Nanobody substitutions against a Bacteroidales FluMu domain protein

The target is a Mu-like prophage FluMu N-terminal domain-containing protein from Bacteroidales, possibly just one domain of it. The site is a largely helical, glutamate-rich surface, bordered by residues near the N-terminus.

Target sequence: MKLVVLKPFRDKNDHQTIYKSGDLLTTNDLSRVNDLVKRGMCEITSVDDGNDEKADEKKPETISFQQKEYGLDEVKAALEEIGNPAAKNAGVKGVSKKLDELTEEQAASLSEILNKEV

Starting binder, a nanobody (VHH): QVQLVESGGGLVQPGGSLRLSCVASGFDVYDYSMNWFRQAPGKEREFVAGVLRRSGRTYYADSVKGRFTVSRDDAKNTVYLQMNSLKPEDTGVYYCKRFDRLNPEDLWGQGTQVTVSS

A model of the two together, with the target as the first chain:
Amino acid sequence: MKLVVLKPFRDKNDHQTIYKSGDLLTTNDLSRVNDLVKRGMCEITSVDDGNDEKADEKKPETISFQQKEYGLDEVKAALEEIGNPAAKNAGVKGVSKKLDELTEEQAASLSEILNKEV
Amino acid sequence: QVQLVESGGGLVQPGGSLRLSCVASGFDVYDYSMNWFRQAPGKEREFVAGVLRRSGRTYYADSVKGRFTVSRDDAKNTVYLQMNSLKPEDTGVYYCKRFDRLNPEDLWGQGTQVTVSS
């Protein structure tokens, strides 16, 4: 089940994991999905996601890390959390360079932050 | 009141050891990523080491890896920085910092001076 975030909210288990408007979420927890949709926090994107051009209109920039896609702002915040902020105005290329410079331990910490449960 | 108080700094000879403490009040250190920074005279603050919220995974700047150990004691609500094999380049004011995703610069300690000199 894929969702788009409509209103900002914190993860129920990890309050420093924050979902922002426009973020894309994937979850198999149907009771969680129903709760989020009922409260107006998320909207289901249940169609074949590759063909909805209106969803692309609001898509945040994304960046690849360890063969997964994440929101650019999400990655910048995670870098700041582990004390390794990218430049304030860095785009995808600048942040990608920063990610390539991380130590193994820093990358593991970043991965833990980014691989959240909704 | 939400507060961080560092202690344990002092004057030590090269090759020596110190343990810094960061005692938190008004919140649980378990819920926040907690980082150590340092600032040498005439330089910007630089990241030293940190401990990730919840899991307690640790991460280090390259310059201190293998010499410094960060840890968290949830029962005492305290973060420690064990500094071994100290070098003159480690001289500076050491700060403890809490990370908050919504207010990244919200809480710093007052700092504790570490001086490594013959």

Numbering is sequential along each chain, not an antibody scheme. All structures and binding effects are a model's predictions, not measurements. Each round is built on and compared with the reference, the best design so far.

Round 1. For the F99I+R101Y variant, the interface is predicted to bind far worse. In the starting CDR3, Phe99 lies against target Glu80 and Glu81, while Arg101 touches Ile18 and Ala77 and hydrogen-bonds through its backbone to Gln16. The variant has no reliable pose, so neither substitution can be singled out.

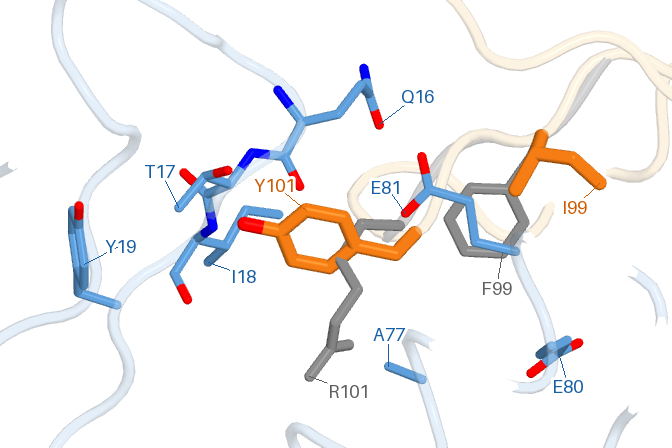
F99I+R101Y laid onto the reference pose near target Gln16, Glu80 and Glu81, with old side chains gray, new ones orange and target residues blue. Each close-up shows one of several predicted models, with close polar atoms joined by dashes; the discussion ignores those that don't recur across predictions.

Round 2. S55H+T58K in CDR2 favors predicted binding. Ser55 hydrogen-bonds to target Glu112; the longer His55 instead reaches the Glu117 backbone and rests on Val118. Lys58, like the threonine, only grazes the target. Binder Leu52 and Arg53 also gain Val118, and framework Phe37 meets Gly83. Engaging the target's C-terminus may explain the gain, though neither substitution is tested alone. Both are carried forward.

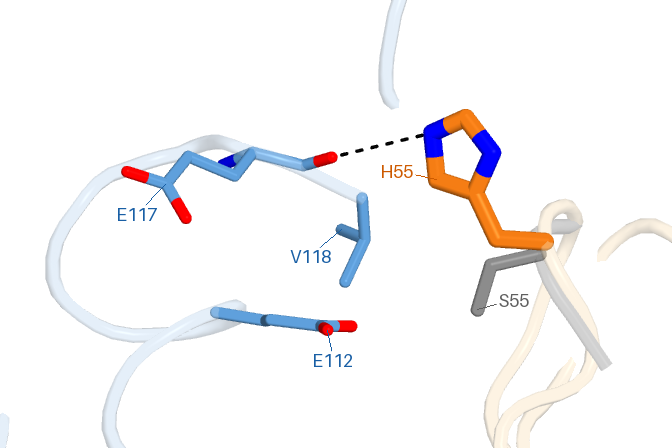
S55H with target Glu112, Glu117 and Val118.

Round 3. Consider L52E+R101M: predicted affinity falls sharply, and the complex cannot be placed with confidence. In the reference, CDR2 Leu52 nestles among target Ser109, Glu112, Ile113 and Val118. A carboxylate plausibly suits this partly nonpolar, partly acidic patch poorly. Methionine also removes the binder's positive charge near target Ala77.

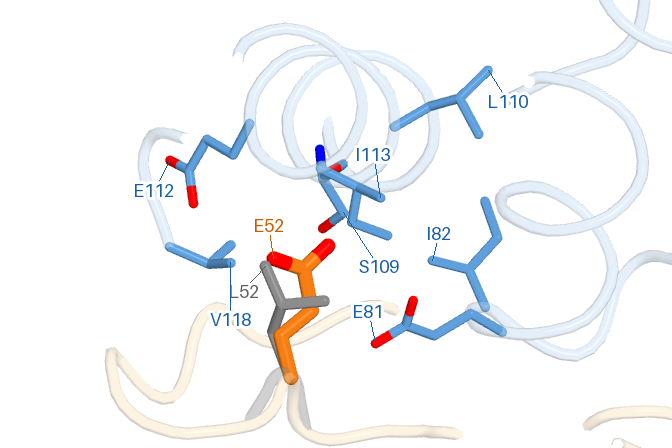
L52E laid onto the reference pose, with target Ser109, Glu112, Ile113 and Val118.

Round 4. With R54T+Y59W in CDR2, the modelled hold loosens greatly. Arg54 hydrogen-bonds to the target's Asn13 backbone and touches Val118; Thr54 makes no lasting contact. Tyr59 spans target Ile82, Glu105, Gln106 and Ser109, whereas Trp59 keeps only Ile82, adding a backbone hydrogen bond there. Binder Leu52 and Pro104 also lose packing, suggesting a wider disturbance.

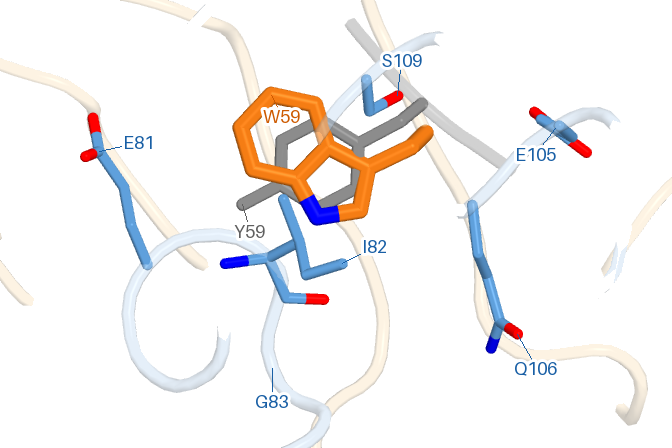
Y59W with target Ile82, Glu105, Gln106 and Ser109.

Round 5. The D31P+Y32N variant is expected to bind far less well. In CDR1, Tyr32 leans on target Gln16 and Asp31 brushes it; neither replacement keeps a stable contact. The lost ring or a proline-constrained loop could be responsible. A new salt bridge from binder Lys65 to target Glu105 does not compensate.

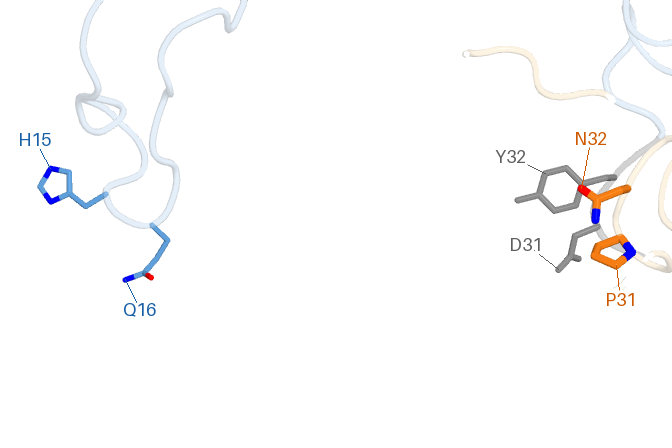
D31P+Y32N with target His15 and Gln16.

Round 6. K58R+P104S strongly disfavors predicted binding and leaves the pose uncertain. Binder Lys58 hardly reaches target Glu105, and arginine keeps its charge. CDR3 Pro104 sits against target Glu80, where serine offers less surface and more backbone freedom. These modest contacts do not explain so large a drop.

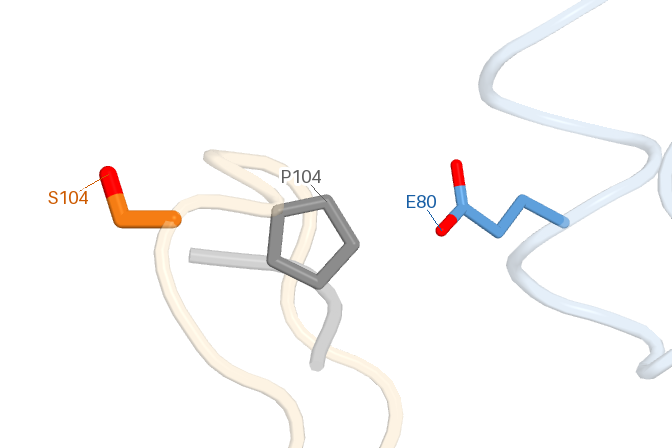
P104S laid onto the reference pose beside target Glu80.

Round 7. Consider L52F+R54K: computed affinity is much lower, with no dependable pose. Phenylalanine keeps binder position 52 nonpolar but may fit poorly beside target Ser109 and Ile113. Lysine keeps the charge of Arg54 but lacks the guanidinium group, possibly needed to reach the target's Asn13 backbone.

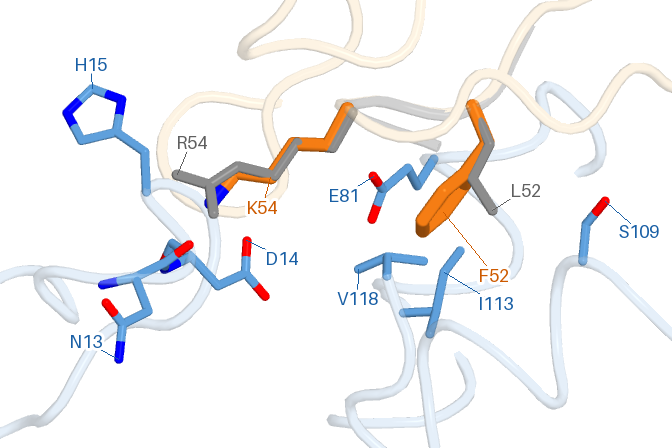
L52F+R54K laid onto the reference pose, with target Asn13, Ser109, Ile113 and Val118.

Round 8. With R53N+R101N, the predicted hold weakens greatly and no clear binding mode emerges. CDR2 Arg53 forms salt bridges with target Asp14 and Glu81, which a short, neutral asparagine cannot reproduce. Together with the loss of Arg101, this probably leaves the binder less suited to an acidic surface.

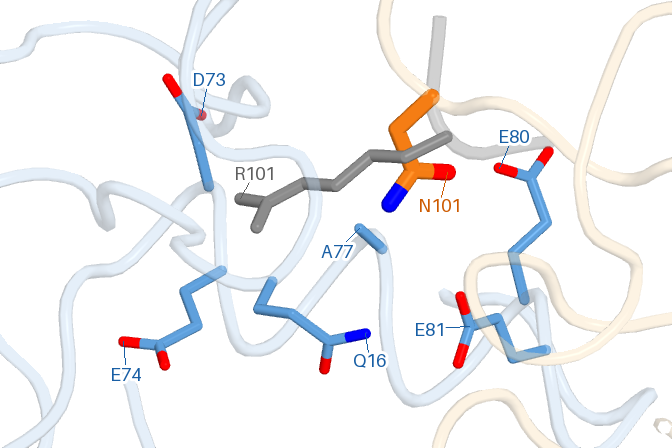
R101N with target Gln16, Ala77, Glu80 and Glu81.

Round 9. For R53S+Y59F, the modelled interface binds far worse, and its geometry is unresolved. Serine gives up the charge and reach of binder Arg53. Phenylalanine keeps the ring of Tyr59 but removes its hydroxyl, in a spot lined partly by polar target Glu105, Gln106 and Ser109. Either loss could matter.

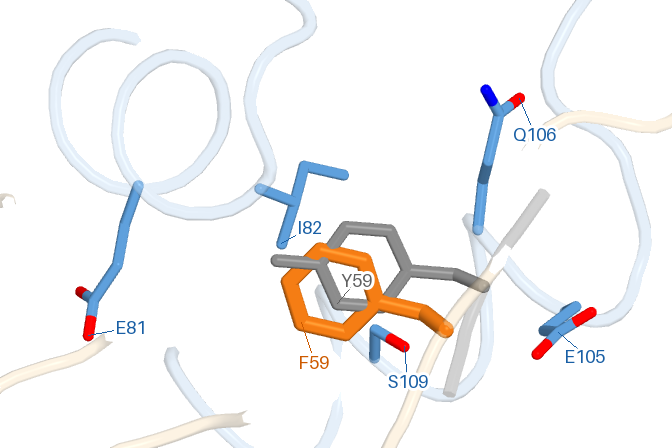
Y59F with target Ile82, Glu105, Gln106 and Ser109.

Round 10. D31N+R53K heavily disfavors binding in the prediction, which finds no trustworthy pose. Binder Asp31 is peripheral, and Lys53 retains a positive charge. Arginine's length and forked tip may therefore matter for bridging target Asp14 and Glu81, although an effect of Asn31 is not excluded.

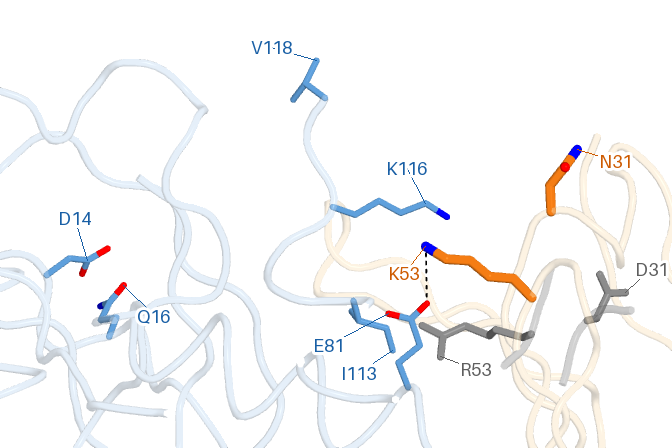
D31N+R53K with target Asp14, Gln16 and Glu81.

Round 11. Consider Y59R+F99L: expected affinity drops steeply, and the binder's placement is doubtful. The substitutions remove aromatic rings from against target Ile82 and from against Glu80 and Glu81. A flexible arginine and a smaller leucine may not replace those flat packing faces.

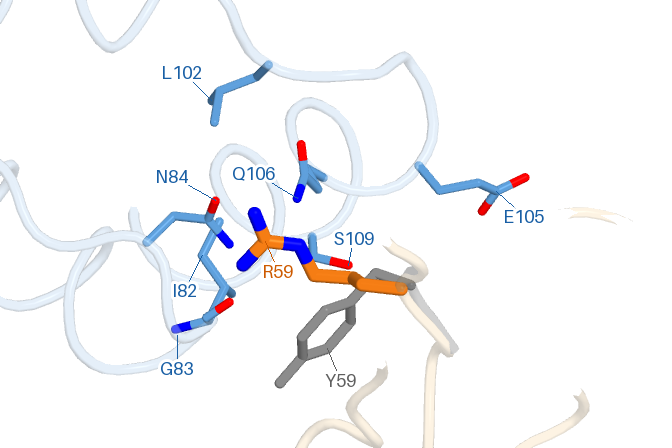
Y59R laid onto the reference pose, with target Ile82, Glu105, Gln106 and Ser109.

Round 12. With Y32L+P104Y, the computed hold is far looser, without a convincing pose. Leucine replaces the CDR1 ring on target Gln16, and tyrosine puts a bulky, uncharged ring where the compact proline meets target Glu80. Either could upset the local fit.

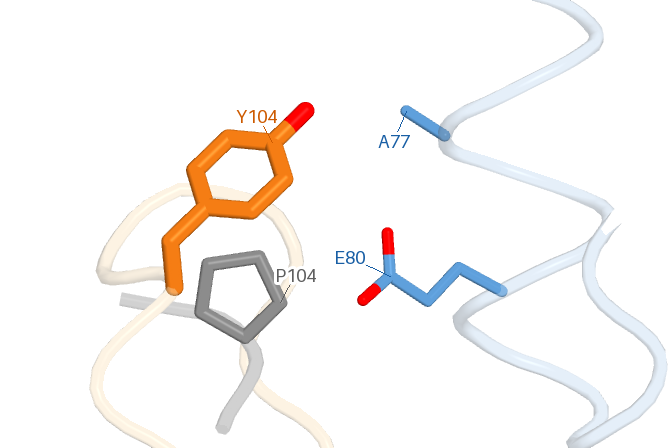
P104Y laid onto the reference pose, with target Ala77 and Glu80.

Round 13. The H55Y+L102Y variant is predicted to bind much more weakly, in no well-defined orientation. Tyrosine cannot readily copy the hydrogen-bond geometry of binder His55 at the target's Glu117 backbone. It also adds bulk where CDR3 Leu102 touches target Ile18, so crowding is possible at both sites.

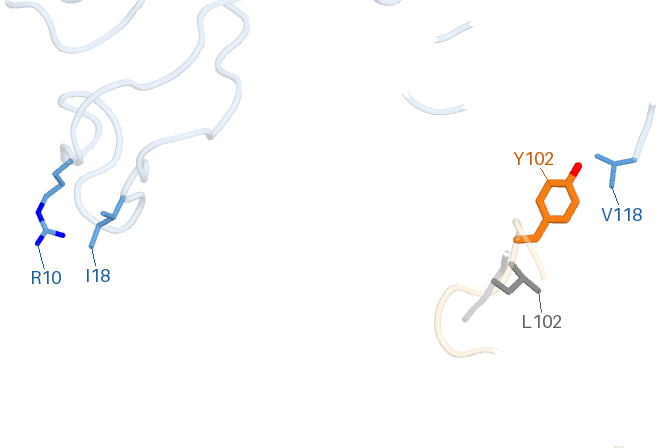
L102Y with target Arg10, Ile18 and Val118.

Round 14. D100L+L102D in CDR3 strongly disfavors modelled binding, and the pose is unreliable. In the reference, Asp100 pairs with target Arg10 and Leu102 lies on Ile18. The swap preserves net charge but presumably mismatches both partners, offering leucine to an arginine and a carboxylate to an isoleucine.

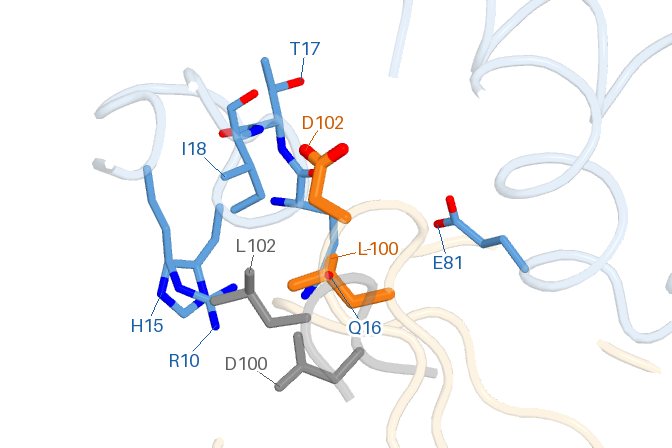
D100L+L102D laid onto the reference pose, with target Arg10 and Ile18.

Round 15. Consider F99Y+P104R in CDR3: predicted affinity is raised. Tyr99 keeps the packing on target Glu80 and Glu81 and adds a hydrogen bond to Glu80. Where proline merely touches Glu80, Arg104 forms salt bridges with target Asp73 and Glu80 and rests on Ala77. Binder Glu105 no longer sits near the like-charged Glu80, while binder Leu102 leaves Ile18. Better pairing with the target's carboxylates likely drives the gain, though the two contributions cannot be separated. Both substitutions join the reference.

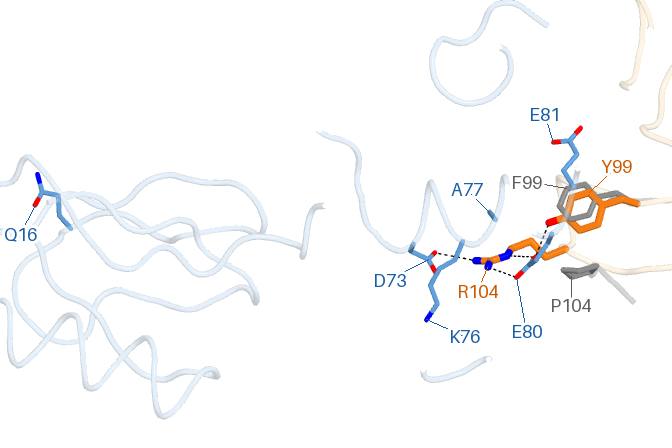
F99Y+P104R with target Asp73, Ala77, Glu80 and Glu81.

Round 16. With L52F+R101S, the predicted hold slackens greatly. The pose shifts: Phe52 keeps target Ser109 and Ile113 but trades Glu112 and Val118 for Glu81 and Ile82. Binder Asn35 moves its hydrogen bond from the Glu81 backbone to that of Glu80, and Phe37 leaves Gly83. Position 101 only skims the target before and after. The larger ring may displace the binder, but the lost charge could also contribute.

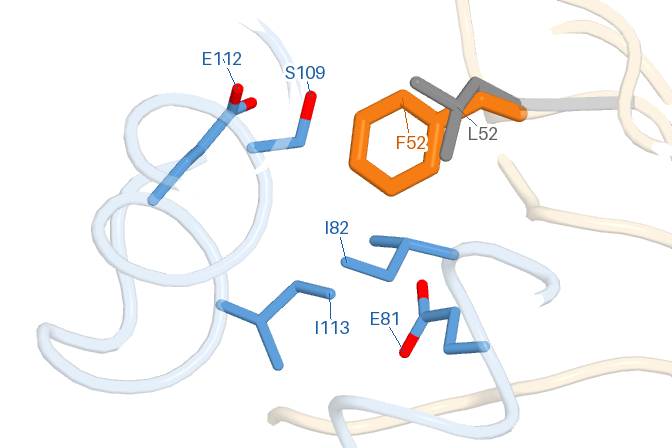
L52F with the old binder laid onto the new pose, near target Glu81, Ile82, Ser109 and Ile113.

Round 17. For N35G+R101Q, computed binding is far worse and no firm pose is found. Glycine removes the CDR1 side chain that hydrogen-bonds to the target's Glu81 backbone. Binder Arg101 scarcely contacts Glu81, yet every variant replacing it fares badly. Its charge may help at a distance, although it is never changed alone.

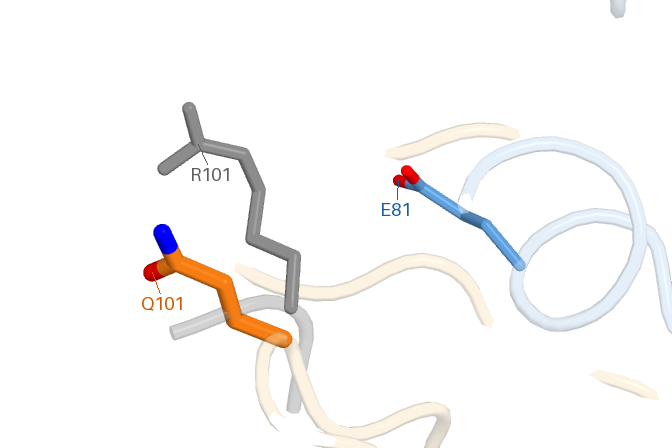
R101Q laid onto the reference pose beside target Glu81.

Round 18. L52I+R104Y markedly disfavors predicted binding, leaving the arrangement uncertain. Tyrosine cannot form the salt bridges of binder Arg104 with target Asp73 and Glu80. Isoleucine matches Leu52 in size but branches nearer the backbone, which may alter its fit against target Ile113.

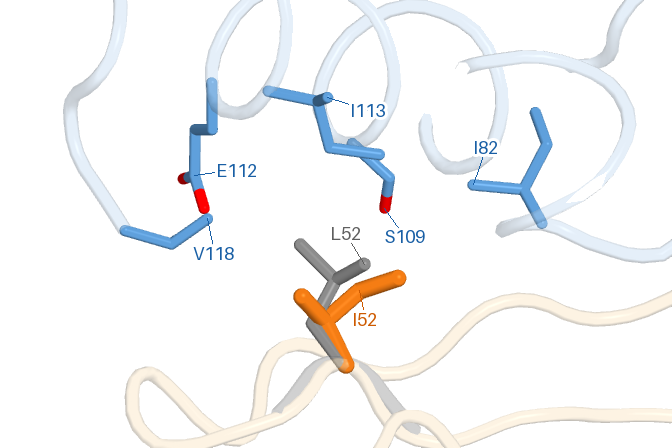
L52I laid onto the reference pose, with target Ser109, Glu112, Ile113 and Val118.

The best design is that of round 15, carrying S55H+T58K+F99Y+P104R. It is predicted to bind far better than the start, with a confidently modelled interface.

Final binder: QVQLVESGGGLVQPGGSLRLSCVASGFDVYDYSMNWFRQAPGKEREFVAGVLRRHGRKYYADSVKGRFTVSRDDAKNTVYLQMNSLKPEDTGVYYCKRYDRLNREDLWGQGTQVTVSS

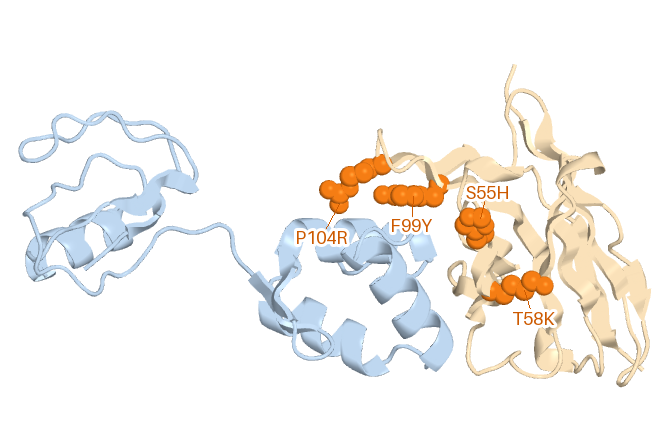
The final complex, with the target pale blue, the binder pale orange and side chains that differ from the start as orange spheres.

The predictions favor a binder that meets this target's carboxylates with positive charges and hydrogen-bond donors. In the final model, binder Arg53 pairs with Glu81, Arg57 with Glu112, Lys65 with Glu105, and Arg104 with Asp73 and Glu80. Binder Tyr99 hydrogen-bonds to Glu80, while Ser33 and Asn35 engage Glu81. Packing comes from binder Leu52 against Ile113 and Val118, Tyr59 against Ile82 and its polar neighbors, and framework Phe37 and Phe47 over Gly83. Binder His55 and Lys58 arrive with a predicted gain but are not among the main final contacts.

Since all substitutions come in pairs, advice on single positions is an inference. The predictions argue against replacing the binder's arginines at the site, even with lysine, changing the shape or charge of Leu52, replacing Tyr59, removing the ring at position 99, or deleting the Asn35 side chain. They favor a long, positive side chain at position 104 over serine or tyrosine.